# Mutating a nanobody against an HMA domain-containing protein

The target was an HMA domain-containing protein from Eubacteriales: MEKVTLTIDGMMCGMCESHICDAIRKNFEVKKVTASHKKKEAVVLTDLPLPKAQMKKVLGALGYTLVDMRSEPYAPKTGLKRLFGK

The starting nanobody, numbered sequentially along its chain, was: QVQLVESGGGLVQAGGSLRLSCAASGRTFDIVSMGWFRQAQGKEREFVATITRLLGFTYYTNSVKGRFTISRDDATNTVYLQMNSLKPEDTAIYYCAAFVVRRLPGGGYEDGERYWGQGTQVTVSS

Computed backbone of the complex, before any changes:
Amino acid sequence: MEKVTLTIDGMMCGMCESHICDAIRKNFEVKKVTASHKKKEAVVLTDLPLPKAQMKKVLGALGYTLVDMRSEPYAPKTGLKRLFGK
Amino acid sequence: QVQLVESGGGLVQAGGSLRLSCAASGRTFDIVSMGWFRQAQGKEREFVATITRLLGFTYYTNSVKGRFTISRDDATNTVYLQMNSLKPEDTAIYYCAAFVVRRLPGGGYEDGERYWGQGTQVTVSS
């Protein structure tokens, strides 16, 4: 699972946060998405690649600019990860 | 609840083609995307291809780009995987998957989750 952080320009208030999260949920396979207009970021949890060009297209159609997109490994604290070693 | 039924698997020689089908039934309105994963013997299930419902974006794992094509028929909630130029390393059980996000009654969304079919075997002989 990957934690993907999107830096987004044009997010001015809480309504923008909801708008961005809904658009991402409707157009991409994301397990979880949150956004902060104060940080100008959205954070996505996913186990599939998020294509940058397509994310730019979705956000651009809504009037936002994708400035940066970075990913890092993300592991839940518990569960089946401990069983894979067997 | 979403049920997925795959078909179209089989035995084929290297260089050959197969077309997989997956029909979704049940609560299909909440599907965000449908796609295919595969699992070779002794390996973990890996992503192959997906197509999104709203804008029709397609995504492929690198090893199948240019050889496999995913498509959909929204009228029947069916996706297809056209597999051309098959190689022995494509041998696997192919699973249909649907990614679902439900809107909560008072607003907001549940976390997305994936539903799986039972799988169809694809065997590519050299």
């Amino acid at each position: 699972m990957e934690k993907v952080t999107l830096t987004i320009d044009g997010m001015m208030c809480g309504m923008c946060e909801s708008h961005i999260c809904d658009a991402i949920r409707k157009n991409f396979e994301v397990k979880k998405v949150t956004a902060s207009h104060k940080k100008k970021e959205a954070v996505v949890l996913t186990d599939l690649p998020l294509p940058k060009a397509q994310m730019k297209k979705v956000l651009g159609a809504l009037g936002y600019t994708l400035v940066d997109m970075r990913s890092e490994p993300y592991a839940p604290k518990t569960g089946l990860k401990r069983l894979f070693g067997k | 609840q979403v049920q997925l039924v795959e078909s179209g698997g089989g035995l084929v020689q290297a260089g050959g083609s197969l077309r997989l089908s997956c029909a979704a039934s049940g609560r299909t309105f909440d599907i965000v995307s449908m796609g295919w994963f595969r699992q070779a013997q002794g390996k973990e299930r890996e992503f192959v291809a997906t197509i999104t419902r709203l804008l029709g974006f397609t995504y492929y794992t690198n090893s199948v780009k240019g050889r496999f094509t995913i498509s959909r028929d929204d009228a029947t909630n069916t996706v297809y995987l056209q597999m051309n130029s098959l190689k022995p390393e494509d041998t696997a059980i192919y699973y249909c998957a649907a990614f679902v996000v439900r809107r909560l009654p008072g607003g907001g969304y549940e976390d997305g989750e994936r539903y799986w079919g039972q799988g169809t075997q694809v065997t590519v002989s050299s």

All structures were computed, and each effect came from comparing predicted interfaces rather than from measurement.

## T50K, Y59L and R114G

Together, T50K, Y59L and R114G were predicted to diminish binding sharply. In the binder's CDR2, Thr50 had hydrogen-bonded to target Glu29 and Tyr59 had rested on target Pro51, while Arg114 in CDR3 had formed salt bridges with target Glu29 and Asp47. The variant had no reliable pose, so the loss could not be traced to one mutation.

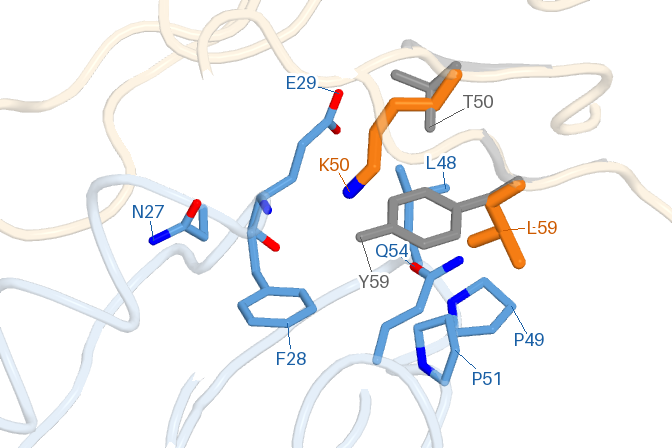
Y59L and T50K overlaid on the parent pose near target Glu29 and Pro51, with old side chains gray, new ones orange and target residues blue. In every panel, a dashed line is a polar contact in that particular model; the text counts only contacts that most of the models share.

## T50A, L55Y and F99T

With T50A, L55Y and F99T, predicted affinity decreased steeply, and the complex could not be modelled with confidence. Alanine lacks the hydroxyl that Thr50 had offered target Glu29, and threonine is much smaller than the CDR3 Phe99 ring that had covered target Glu29 and Val30. Tyrosine also added bulk where binder Leu55 had met target Asn27.

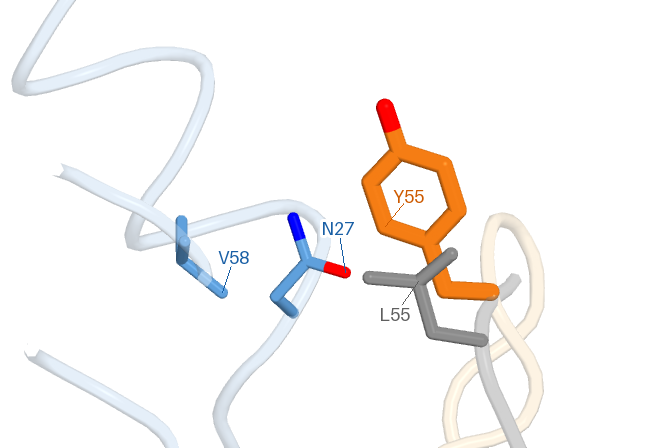
L55Y beside target Asn27 and Val58.

## L54A, G106S and Y109W

The variant carrying L54A, G106S and Y109W was predicted to bind more tightly and became the parent sequence. In CDR3, Trp109 lay against target Arg25, whereas tyrosine had touched both Arg25 and Asp22. A broader aromatic ring may suit arginine's flat, charged end. Binder position 54 still only grazed target Lys26 and Asn27, and 106 still had no lasting contact. Elsewhere, the backbone of binder Thr58 gained a hydrogen bond to target Gln54, and binder Phe57 left target Phe28. No mutation could be credited alone.

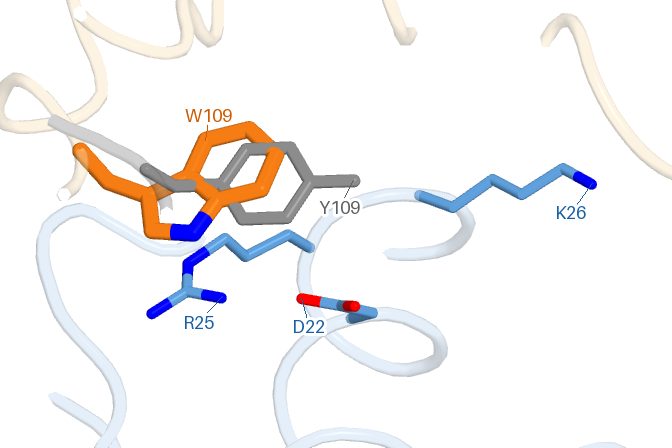
Y109W beside target Asp22, Arg25 and Lys26.

## S33N, T58R and W109Y

Combining S33N, T58R and W109Y was computed to be highly unfavorable, leaving no dependable pose. Ser33 in CDR1 had hydrogen-bonded to target Glu29 and sat close against it, so asparagine may have been too large. The binder's Thr58 and Trp109 had contacted target Gln54 and Arg25, respectively. Since the starting design had docked with Tyr109, that reversal alone seemed an unlikely cause.

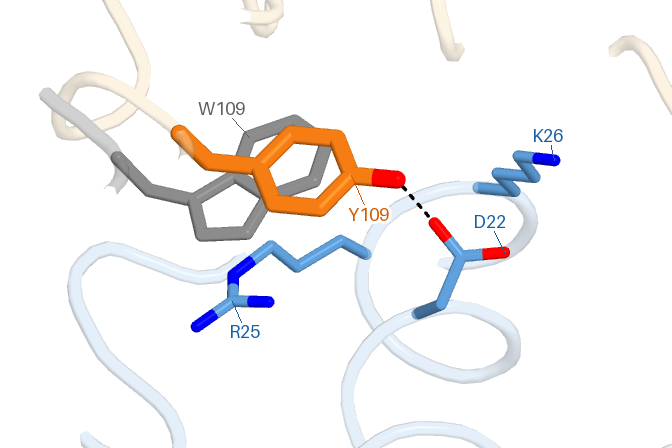
W109Y near target Asp22, Arg25 and Lys26.

## Y59W and R114Y

Predicted affinity decreased with Y59W and R114Y. Binder Trp59 covered target Pro49 and Pro51, as tyrosine had. Binder Tyr114 touched and hydrogen-bonded to target Glu29, but the salt bridges to Glu29 and Asp47 were gone, as was binder Thr58's backbone bond. A neutral hydroxyl was probably a poor substitute for a positive charge between two carboxylates.

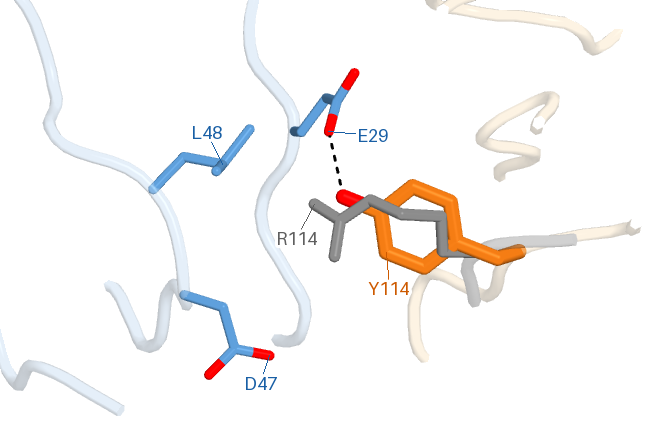
R114Y beside target Glu29 and Asp47.

## L55I and R114M

The pair L55I and R114M was predicted to bind far more weakly, with no trustworthy pose. Binder Leu55 had only brushed target Asn27 and Val58, making Arg114 the likelier source of the loss. Methionine is long and flexible like arginine, but cannot form salt bridges.

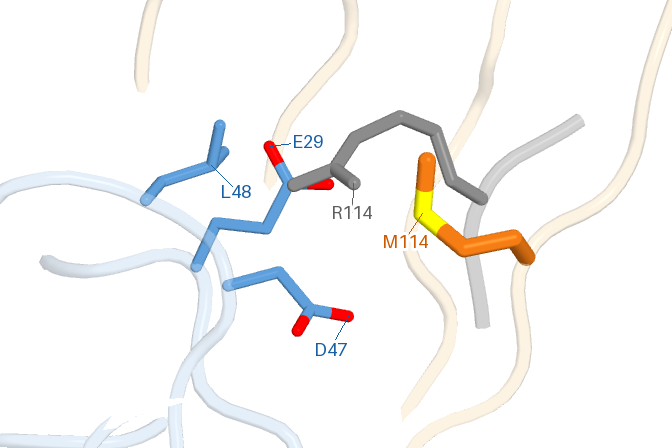
R114M near target Glu29 and Asp47.

## F99K and G112D

F99K and G112D, both in CDR3, were predicted to diminish binding greatly, and the binder's placement became uncertain. Lysine removed the ring lying on target Glu29 and Val30. Binder Gly112 had made a backbone-to-backbone hydrogen bond with target Lys31, a close approach that may leave little room for a side chain.

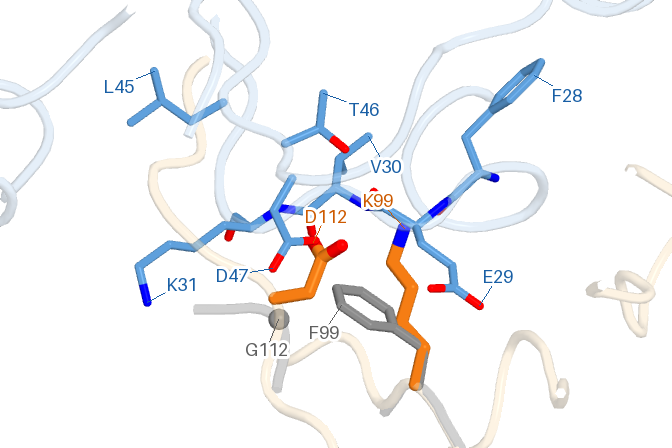
F99K and G112D overlaid on the parent pose near target Glu29, Val30 and Lys31.

## V101Q and E110G

V101Q and E110G were predicted to boost binding, and both joined the parent sequence. In CDR3, Val101 had simply leaned on target Arg25. Glutamine kept that contact and added hydrogen bonds to Arg25 and to the target backbone at Arg25 and Val30, as its amide can both donate and accept. Binder Glu110 had lacked a stable partner, whereas Gly110 bonded to Arg25 through its backbone, perhaps helped by glycine's flexibility. Binder Val32 also gained contact with target Lys26. Either mutation, or both, could have supplied the benefit.

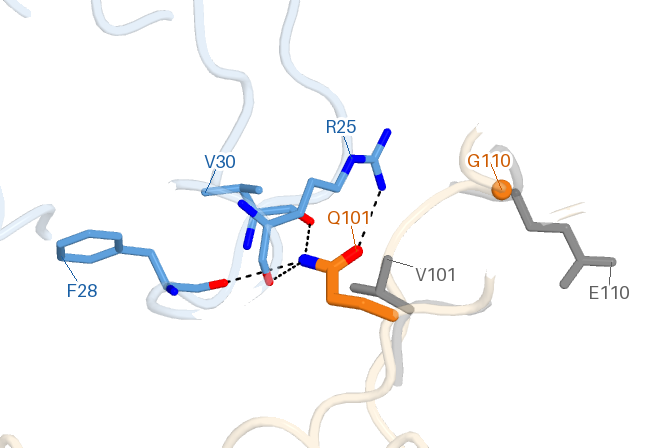
V101Q and E110G with target Arg25, Phe28 and Val30.

## L55K, G112L and R114W

Introducing L55K, G112L and R114W decreased predicted affinity drastically, and no convincing complex emerged. Tryptophan could not replace Arg114's charge, and leucine may have crowded the backbone pairing with target Lys31. Lysine replaced a leucine that had made little contact.

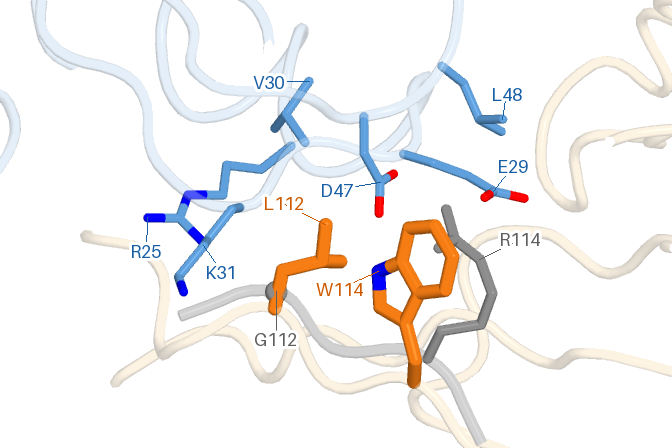
R114W and G112L overlaid on the parent pose near target Glu29, Lys31 and Asp47.

## S33L, Y59F and D111P

The combination of S33L, Y59F and D111P was computed to be very unfavorable, and its pose was unresolved. Leucine removed Ser33's hydrogen bond to target Glu29. Proline stiffened CDR3 and removed the charge of Asp111, which had lain along target Lys31 and Lys32 and formed a salt bridge with the latter. Y59F, which retained the ring that had faced the target prolines, was chemically the mildest change.

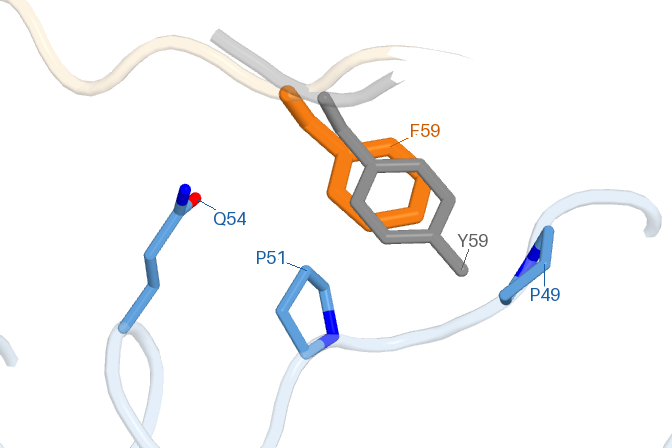
Y59F near target Pro49, Pro51 and Gln54.

## D111Y and R114Y

With D111Y and R114Y, the nanobody was predicted to bind more weakly. Binder Tyr111 still touched target Lys31 and Lys32, and Tyr114 hydrogen-bonded to target Glu29, but both positions lost their salt bridges. Binder Ala54, Phe57 and Phe99 gained contacts, while Val32, Phe37 and Thr58 lost some. Aromatic packing apparently did not make up for charge pairing.

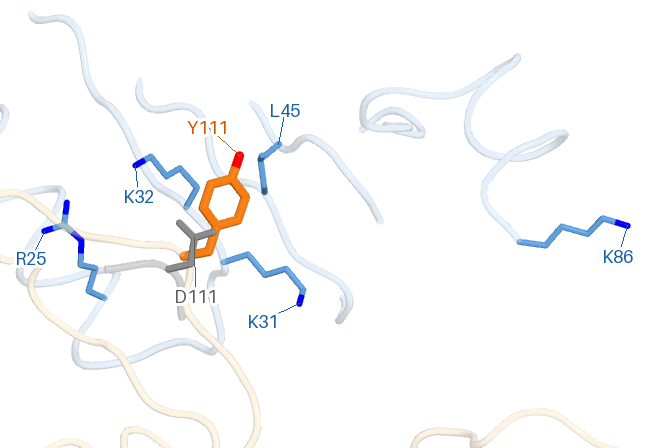
D111Y beside target Lys31 and Lys32.

## V32I, T52N and F99V

Predicted binding became much weaker with V32I, T52N and F99V, and the binder found no well-defined position. Its Val32 had touched target Lys26, and its Thr52 had scarcely reached target Asn27. Valine at 99 stayed hydrophobic but may have been too short to cover target Glu29 and Val30.

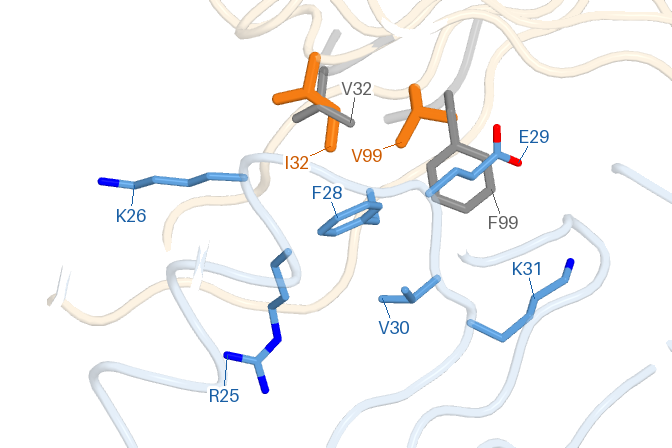
V32I and F99V near target Lys26, Glu29 and Val30.

## F57L and F99K

F57L with F99K was predicted to diminish binding severely, and docking was inconclusive. Phe57 in CDR2 had lain across the target helix bearing Gln54, Lys57 and Val58, and leucine offers less surface. Lysine at binder position 99 again showed no sign of helping, despite the nearby negative charge of target Glu29.

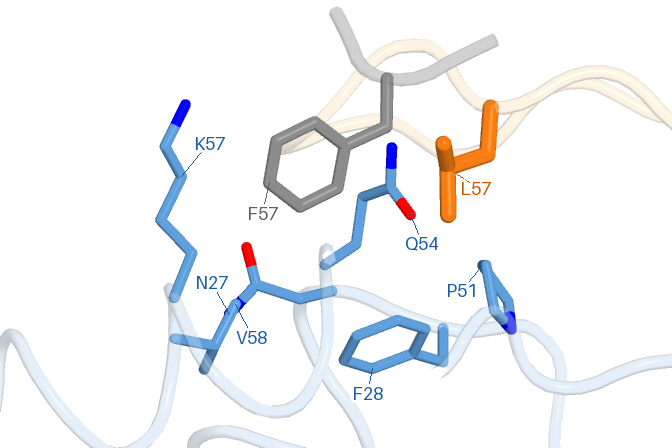
F57L near target Gln54, Lys57 and Val58.

## T52Y and D111Y

For T52Y and D111Y, predicted affinity decreased greatly, although a pose was retained. Binder Tyr52 reached target Asn27, Phe28 and Glu29, well beyond threonine's light touch. However, Tyr111 gave up the salt bridge to target Lys32, binder Gln101 lost a hydrogen bond and its packing with target Arg25, and binder Val32 left target Lys26. The added bulk at 52 may have displaced these neighboring loops.

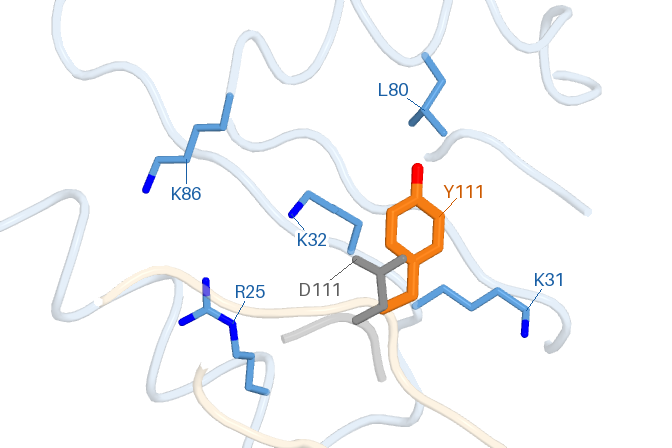
D111Y near target Arg25, Lys31 and Lys32.

## S33R and D111L

S33R plus D111L was computed to be strongly unfavorable, with no credible pose. Arginine could in principle pair with target Glu29, but may not have fitted the space serine occupied. Leucine could not maintain Asp111's salt bridge to target Lys32.

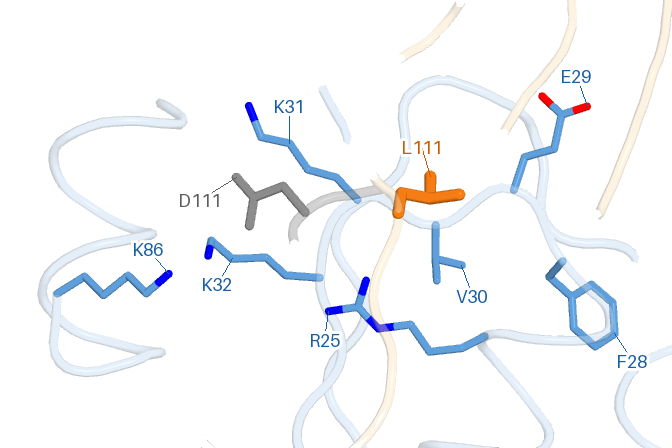
D111L overlaid on the parent pose near target Lys31 and Lys32.

## F57Q and F99N

The variant with F57Q and F99N was predicted to bind much more weakly. Binder Gln57 only skimmed target Gln54 and Lys57 and missed Val58. Binder Asn99 kept contact with target Glu29 but lost Val30, and binder Ser33 no longer packed against Glu29. Both smaller, polar side chains had left a target valine, suggesting that the rings supplied useful nonpolar surface.

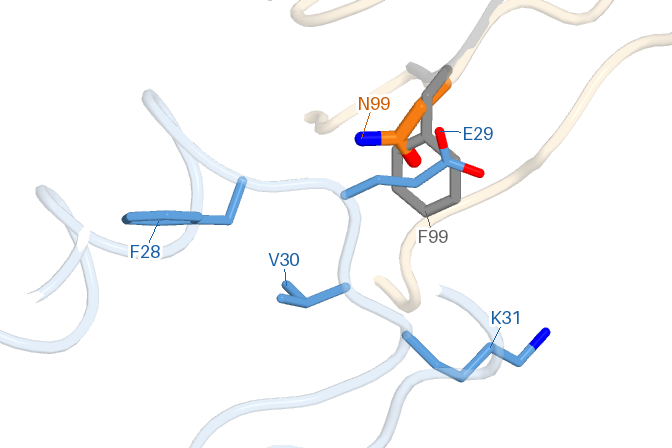
F99N beside target Glu29 and Val30.

## What the predictions favor

The best design carried L54A, V101Q, G106S, Y109W and E110G, and was predicted to bind far more tightly than the start, with moderate confidence in its interface.

Its sequence was: QVQLVESGGGLVQAGGSLRLSCAASGRTFDIVSMGWFRQAQGKEREFVATITRALGFTYYTNSVKGRFTISRDDATNTVYLQMNSLKPEDTAIYYCAAFVQRRLPSGGWGDGERYWGQGTQVTVSS

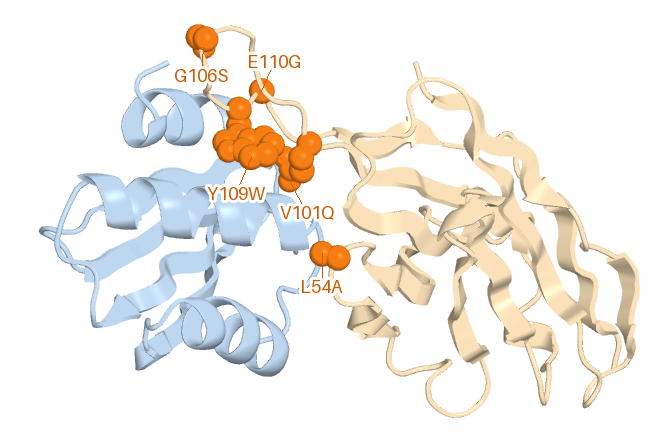
The final complex, with the target pale blue, the binder pale orange and side chains that differ from the start as orange spheres.

The predictions favored a binder that surrounded target Glu29 with small hydroxyl side chains at 33 and 50 and arginine at 114, which also paired with target Asp47. Binder Asp111 complemented target Lys32, while Gly112 met the backbone of target Lys31. Around target Arg25, the preferred set was an amide at 101, tryptophan at 109 and glycine at 110. In the final model, binder Arg103 and Trp109 also bonded to target Asp22.

Aromatic rings covered the nonpolar patches: binder Phe99 on target Val30, Phe57 on the helix around target Val58, Tyr59 on target Pro49 and Pro51, and framework Phe37 and Phe47 on target Leu48.

Because mutations always came in groups, the role of each position remained an inference. The predictions argued against neutralizing binder position 111 or 114, replacing the phenylalanine at 57 or 99 with a smaller or polar residue, and enlarging 33, 52 or 112.